# Nanobody substitutions against Ostreococcus prefoldin subunit 4

Target, prefoldin subunit 4: MSAAKEVTWEDQQRICAFSRMNARAHEINSEIKHKEKQIDDLDEASTELAVNDEDDACVLMGECFVKMDNEQAEAKVEAMLTRERAALEALKGERKVLREGMEELKKKLYERLGNSINLEE

Starting nanobody, numbered sequentially along its chain: QVQLVESGGGLVQAGDSLTLSCAASGRTFIVEAMGWFRQHPGKEREFVASIALRVDLAYYADSVKGRFTISRDDVKNMVYLQMNSLKPEDTAVYYCAATKNWQYMGQIEAYVYWGQGTQVTVSS

The predicted pose of the binder on its target:
Amino acid sequence: MSAAKEVTWEDQQRICAFSRMNARAHEINSEIKHKEKQIDDLDEASTELAVNDEDDACVLMGECFVKMDNEQAEAKVEAMLTRERAALEALKGERKVLREGMEELKKKLYERLGNSINLEE
Amino acid sequence: QVQLVESGGGLVQAGDSLTLSCAASGRTFIVEAMGWFRQHPGKEREFVASIALRVDLAYYADSVKGRFTISRDDVKNMVYLQMNSLKPEDTAVYYCAATKNWQYMGQIEAYVYWGQGTQVTVSS
């Protein structure tokens, strides 16, 4: 016969909040990896455009390649890079706030429920 | 697949005790918490008690605290609900349920496996 430790309503709320924040943090990690690859691809495209001797180039926009002159292509890629880098930094900021909040919740739950609680991240 | 079968329901008088049992079978290794819910006539199912199996935590609805105790037997894959000091308002169909996520063990939406229910009737 095992005697389970009783959680309060407040404990349950903290556990649920931690779980939701952790799920979002995992989603953000995937989004960050995706953005980092997009930025790497755009950086490579920018490099290729800089050495292109042709009057025009094809730029991937969504699922289609769009043909434009080299000057337009370089401006487009640079604008895309600026937007993607800003989005990446916003994701990293959200992740930091989530991790700080999760650590606060974990500390309170550990104090209340002891070492047996395992809040995996 | 996880299958849950409740037993132990019946007719008792106010002040009596009753123990409900829930047997789990199938892919039970995916279950992180089990709980009891009840449905009064004409109402939605409501949470009664739950137990998180890996971390050994129990959570109770306010209406049953001090009267009901949830427990488990890991060898038999059984969860029990000891109901003491029963009242007529405890009359309901009691359902055993299981979730794959113990961190939501007080949230009905997390429970994906359900038994068919056992009737508990408490007469005054």

All structures and effects on binding here are computed rather than measured, and reflect how a structure prediction model judges the interface.

## V55Q + A58V

What do glutamine at 55 and valine at 58 do in the binder's CDR2 loop?

Predicted binding is improved. V58 keeps alanine's backbone hydrogen bonds to target K5 and V7, and its branched side chain adds contact with target A4 and E6. Q55 rests against target S116, which valine only grazed. Fuller packing around the paired backbones may explain the gain, though neither substitution is tested alone. This variant becomes the current lead.

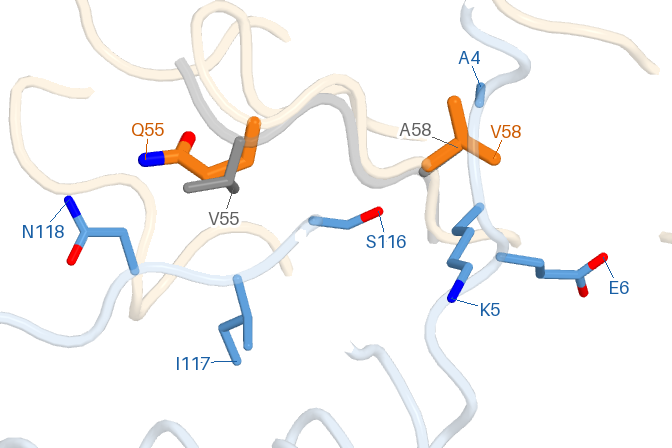
A58V and V55Q, with old side chains gray, new ones orange, and target residues including A4, E6 and S116 blue. These views use one predicted model apiece and draw its polar contacts as dashes; the discussion ignores those that don't recur across predictions.

## Q55H + Y59N

How does CDR2 respond to histidine at 55 and asparagine at 59?

The variant is predicted to bind more weakly and is set aside. Binder Y59 lies across target V7, T8, W9 and Q12, where a loop meets a helix, while the smaller asparagine hardly reaches this surface. H55 gains a hydrogen bond to the backbone of target N118, but losing the aromatic ring probably outweighs it.

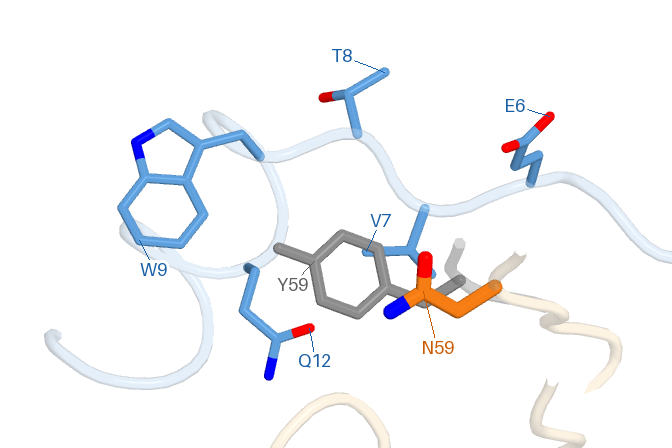
Y59N beside target E6, V7, T8, W9 and Q12.

## Y59W + Y104F

What happens when a tyrosine in CDR2 and another in CDR3 become different aromatics?

The pair is predicted to be strongly deleterious. In the current lead, Y59 covers the patch around target W9, and Y104 meets target C16 and S19. The variant cannot be placed reliably, so its contacts are unknown. Tryptophan may be too bulky at 59, but both positions also lose a hydroxyl.

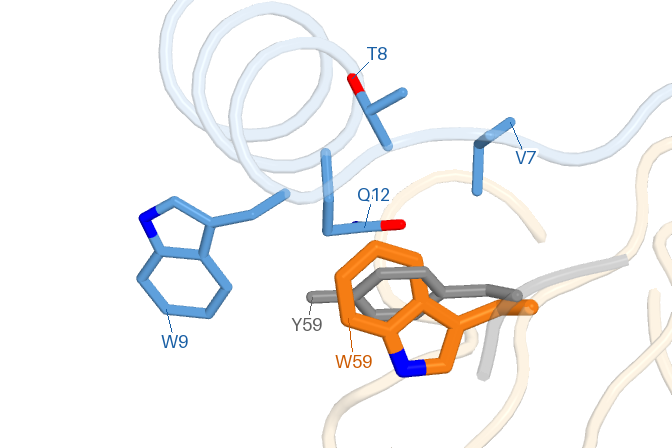
Y59W with target V7, T8, W9 and Q12.

## V58A + M105R

What follows from restoring alanine at 58 and putting arginine at 105 in CDR3?

Predicted binding is greatly reduced, and no dependable bound structure emerges. Alanine lacks the branches with which V58 touches target A4 and E6. Arginine brings a charge to where M105 only brushes target Q12. Either change could be responsible.

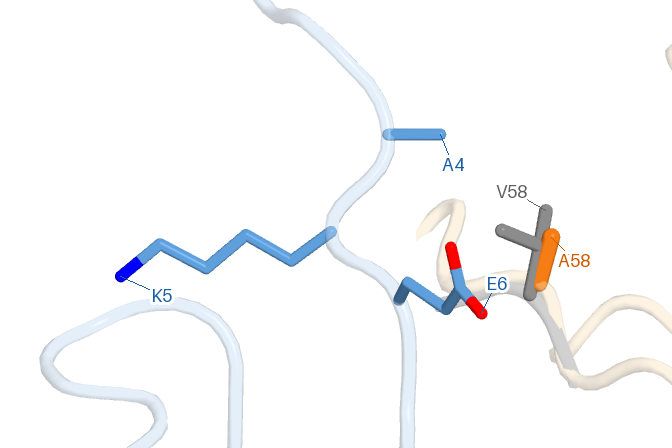
V58A laid onto the earlier design's pose, near target A4, K5 and E6.

## D56R + Q103M + M105F

How does a charge reversal in CDR2 combine with methionine and phenylalanine in CDR3?

The combination is predicted to be beneficial and becomes the current lead. M103 gives up glutamine's hydrogen bonds to target S19 and E120 but lies along the target helix at I15, F18 and S19. F105 reaches target V7 and Q12, where methionine made little contact. R56 shifts from target A4 to S2 and keeps the backbone bond to K5. Better nonpolar coverage is a plausible reason, although the credit cannot be divided.

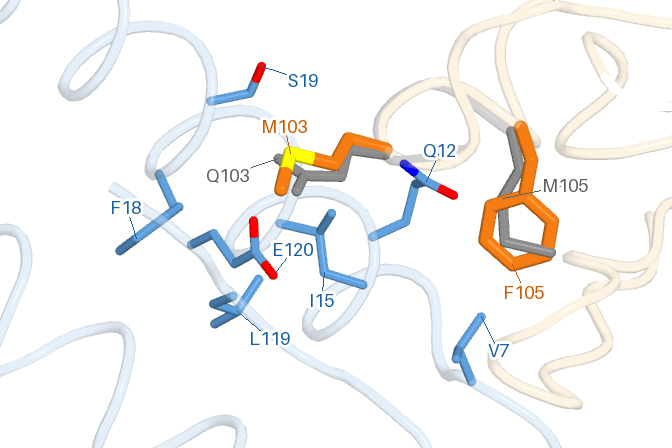
Q103M and M105F with target residues including V7, Q12, I15, F18 and S19.

## A52V + Y104L

What is the effect of valine at 52 in CDR2 with leucine at 104 in CDR3?

Predicted binding is essentially unchanged, so the current lead stays. Binder position 52 makes no lasting target contact as either residue. L104 keeps tyrosine's contact with target C16 and loses the one with S19, suggesting that a ring is not essential here.

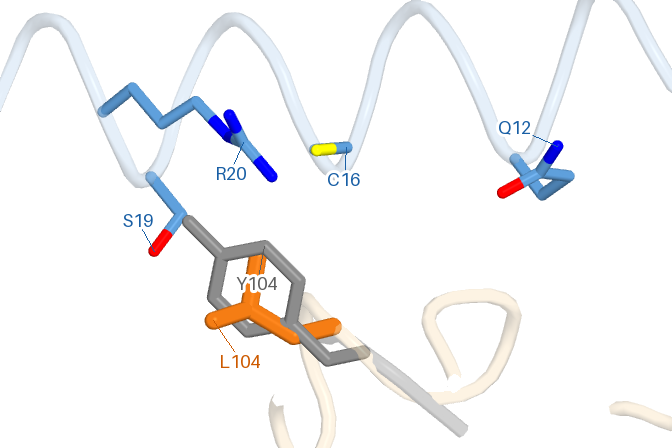
Y104L beside target Q12, C16, S19 and R20.

## T99I + Y104L

What if the same leucine comes with isoleucine at 99 in CDR3?

This variant is predicted to bind more tightly and becomes the current lead. L104 again touches only target C16. Nearby, binder N101 and Q107 gain hydrogen bonds to target S19 and Q12, respectively, and binder M103 reaches target L119.

Since Y104L is predicted to be neutral alongside A52V, the comparison points toward T99I. Neither threonine nor isoleucine at 99 holds a contact with the target, so any benefit is presumably indirect, perhaps through the shape of the loop.

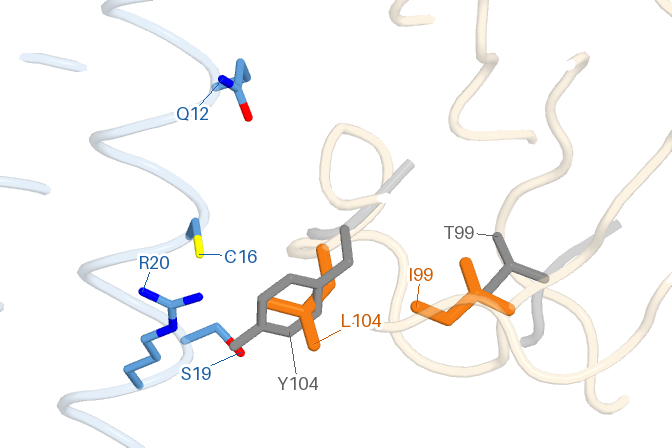
Y104L and T99I, shown with target Q12, C16, S19 and R20.

## R56D + V58T + M103R

How does the binder fare with aspartate back at 56, threonine at 58 and arginine at 103?

These substitutions are expected to hurt and are not kept. The backbone bonds from CDR2 survive, and D56 returns to target A4, but T58 loses valine's packing against target A4 and E6. R103 bonds to the backbone of target L119 while losing methionine's contact with F18. Both 58 and 103 may be better served by nonpolar side chains.

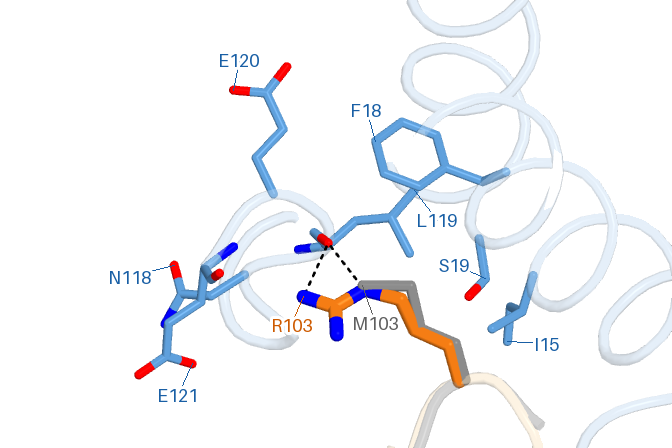
M103R among target residues including I15, F18, S19 and L119.

## Q55N + Y59H

What do a shorter amide at 55 and a smaller ring at 59 bring?

Predicted binding falls sharply, leaving no trustworthy arrangement to inspect. In the current lead, Q55 touches target I117 and Y59 spans target V7, T8, W9 and Q12. Histidine may cover that patch poorly, though the shorter reach at 55 could also matter.

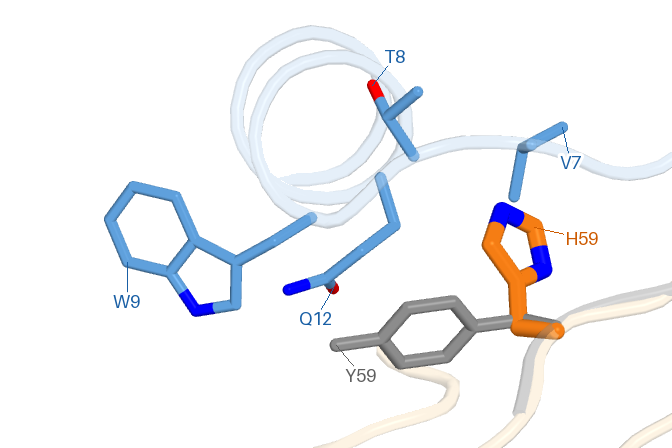
Y59H laid onto the earlier design's pose, with target V7, T8, W9 and Q12.

## V58T + L104P

What comes of pairing threonine at 58 with proline at 104?

The variant is predicted to bind far more weakly, and its position on the target is uncertain. Threonine puts a hydroxyl where V58 meets target A4 and E6. Proline replaces the leucine facing target C16, removes a backbone hydrogen bond donor and restricts the backbone, so it may distort CDR3.

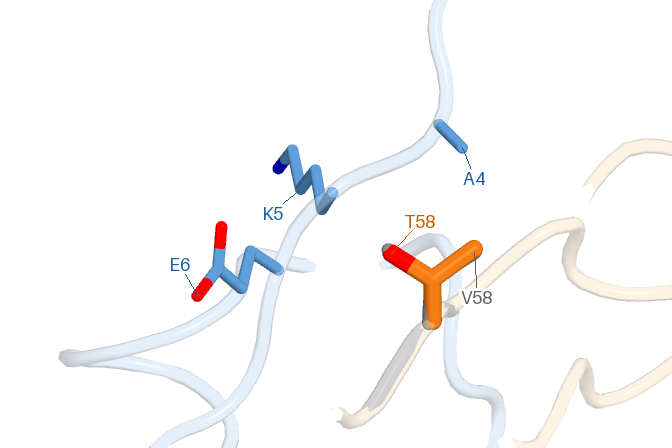
V58T laid onto the earlier design's pose, beside target A4, K5 and E6.

## R56M + Y59K

How do methionine at 56 and lysine at 59 affect the design?

They are expected to hurt considerably. M56 trades target S2 for A4 and preserves the backbone bond to K5. K59 still reaches target V7 and Q12 but loses T8 and W9. The likelier cause is at 59, where a flexible, charged chain replaces a broad ring.

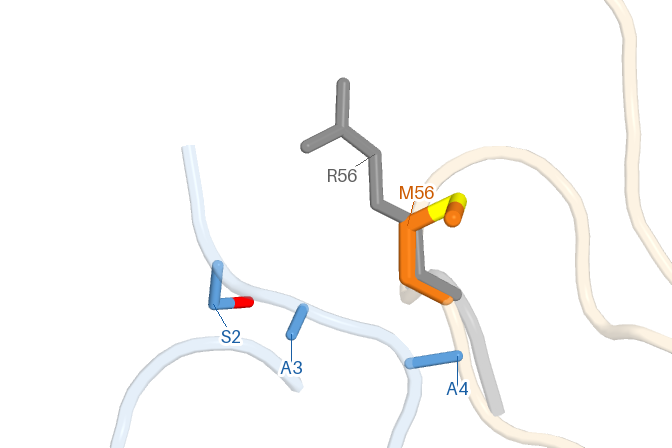
R56M next to target S2, A3 and A4.

## L57F + L104S

What if one binder leucine grows to phenylalanine while another shrinks to serine?

Predicted binding is reduced. F57 keeps leucine's contacts with target V7 and I117 and adds K5, L113 and S116. However, S104 loses hold of target C16, and binder Q55 leaves target I117. These losses may outweigh the extra packing, so a wider footprint at one position need not mean a better design.

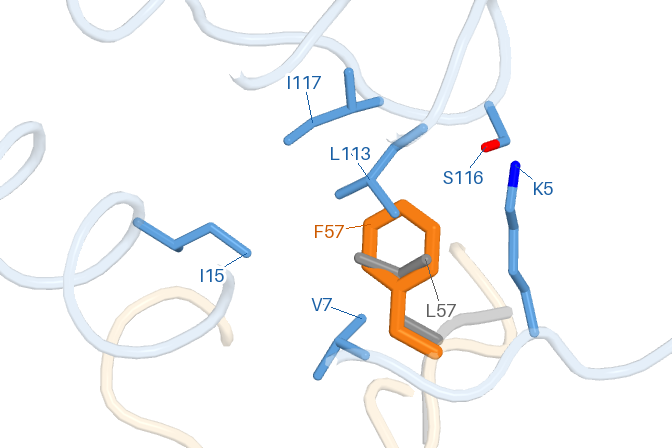
L57F among target residues including K5, V7, L113, S116 and I117.

## L104H + F105Y

What do polar rings at 104 and 105 do in CDR3?

Together they are predicted to be highly deleterious. H104 forms a hydrogen bond to target S19 but gives up leucine's contact with C16. Y105 sits more firmly against target Q12 than phenylalanine does, while binder Q107 loses its hydrogen bond to that residue. The new contacts appear to be a poor exchange, though they do not readily explain so large a drop.

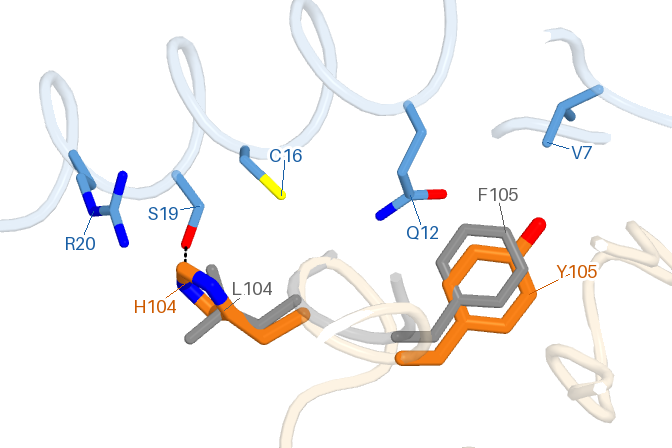
L104H and F105Y with target V7, Q12, C16, S19 and R20.

## L57G + Y59E + W102F

How does the binder respond to glycine at 57, glutamate at 59 and phenylalanine at 102?

Predicted binding is much weaker, with no well-defined complex. All three substitutions shrink side chains that cover the target: L57 at target V7 and I117, Y59 around target W9, and CDR3's W102 at target I15 and L119. Lost hydrophobic surface is a reasonable explanation, but no single position can be blamed.

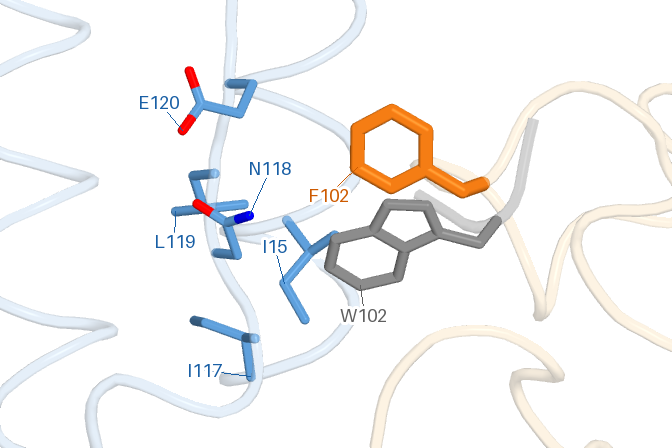
W102F laid onto the earlier design's pose, with target residues including I15, I117 and L119.

## R56N + L57V + V58I

What happens when three consecutive CDR2 residues become asparagine, valine and isoleucine?

The set is predicted to be roughly neutral and is not carried forward. N56 bonds to the backbone of target S2 and touches A4. V57 keeps target V7 but loses I117, and I58 keeps target A4 but loses E6. The backbone bonds to target K5 and V7 persist and 57 and 58 stay aliphatic, which may explain the tolerance.

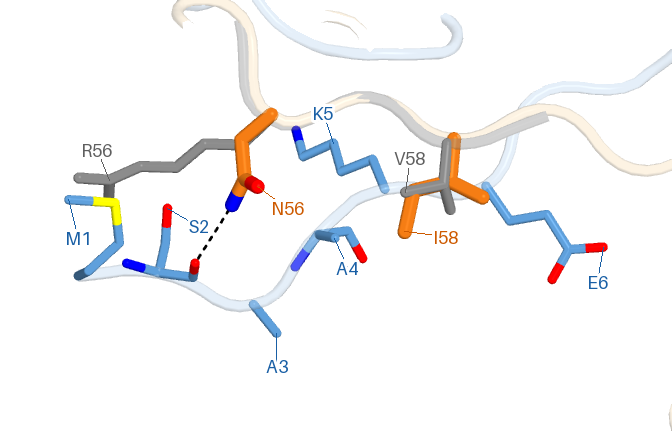
V58I and R56N beside target residues M1 through E6.

## M103L + Q107P

What results from leucine at 103 and proline at 107 in CDR3?

A large loss of binding is predicted, and the new contacts cannot be assigned. Branched leucine may fit less well where M103 meets target I15, F18, S19 and L119. Proline cannot reproduce the side-chain hydrogen bond from Q107 to target Q12, and it could also bend the loop.

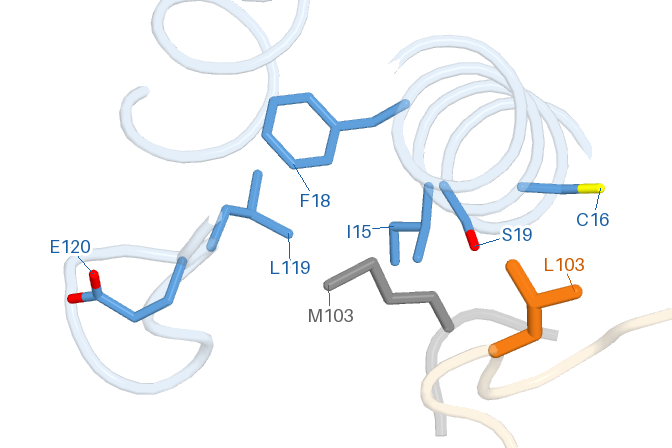
M103L laid onto the earlier design's pose, with target residues including I15, F18, S19 and L119.

## L57I + Q107R

How do isoleucine at 57 and arginine at 107 compare with the current lead?

The variant is predicted to bind much more weakly and finds no reliable placement. Isoleucine moves the branch point of the side chain that meets target V7 and I117. Arginine adds length and charge where Q107 fits against target Q12 and C16. It is the more drastic change, but its effect is not isolated.

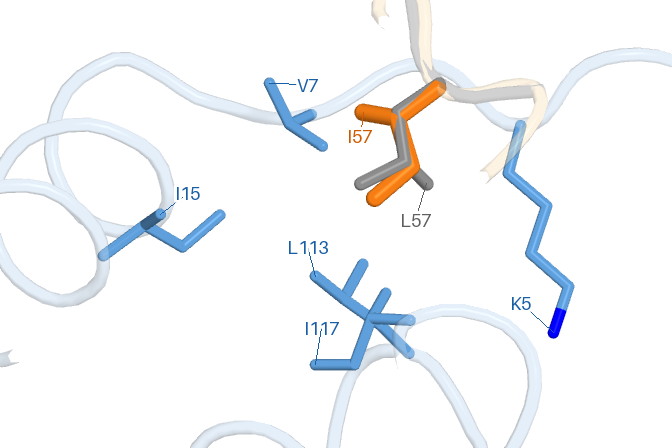
L57I laid onto the earlier design's pose, near target K5, V7, I15, L113 and I117.

## V55Q + D56R + A58V + T99I + Q103M + Y104L + M105F

The best design overall carries these substitutions, accumulated through the T99I + Y104L variant. It is predicted to bind far more tightly than the starting nanobody, with moderate confidence in the modelled interface.

Final nanobody: QVQLVESGGGLVQAGDSLTLSCAASGRTFIVEAMGWFRQHPGKEREFVASIALRQRLVYYADSVKGRFTISRDDVKNMVYLQMNSLKPEDTAVYYCAAIKNWMLFGQIEAYVYWGQGTQVTVSS

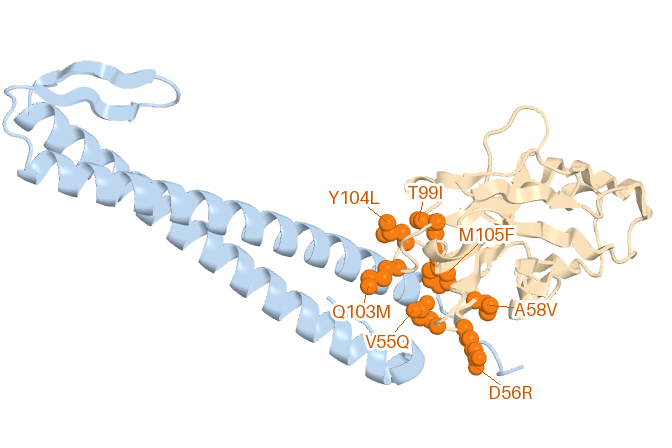
The whole final complex, with the target pale blue, the binder pale orange and side chains that differ from the start as orange spheres.

## What this target wants from a binder

The predictions favor a CDR2 whose backbone at 56 and 58 pairs with target K5 and V7. Binder position 56 appears to accept different side chains, while 57 and 58 suit aliphatic ones such as leucine and valine. Tyrosine is favored at 59, covering target V7, T8, W9 and Q12. Every variant that replaces it is predicted to bind more weakly.

In CDR3, the predictions favor nonpolar side chains against the target helix and the nearby L119: tryptophan at 102, methionine at 103 and leucine at 104, with tyrosine a possible alternative at 104. Amides on either side, binder N101 and Q107, supply hydrogen bonds to target S19 and Q12. Binder I99 and F105 belong to the favored combination despite making little or no direct contact.

The predictions disfavor variants with threonine at 58, serine or histidine at 104, proline at 104 or 107, or arginine at 103, 105 or 107. Because every substitution comes with at least one other, these preferences are inferences, best supported where different combinations agree.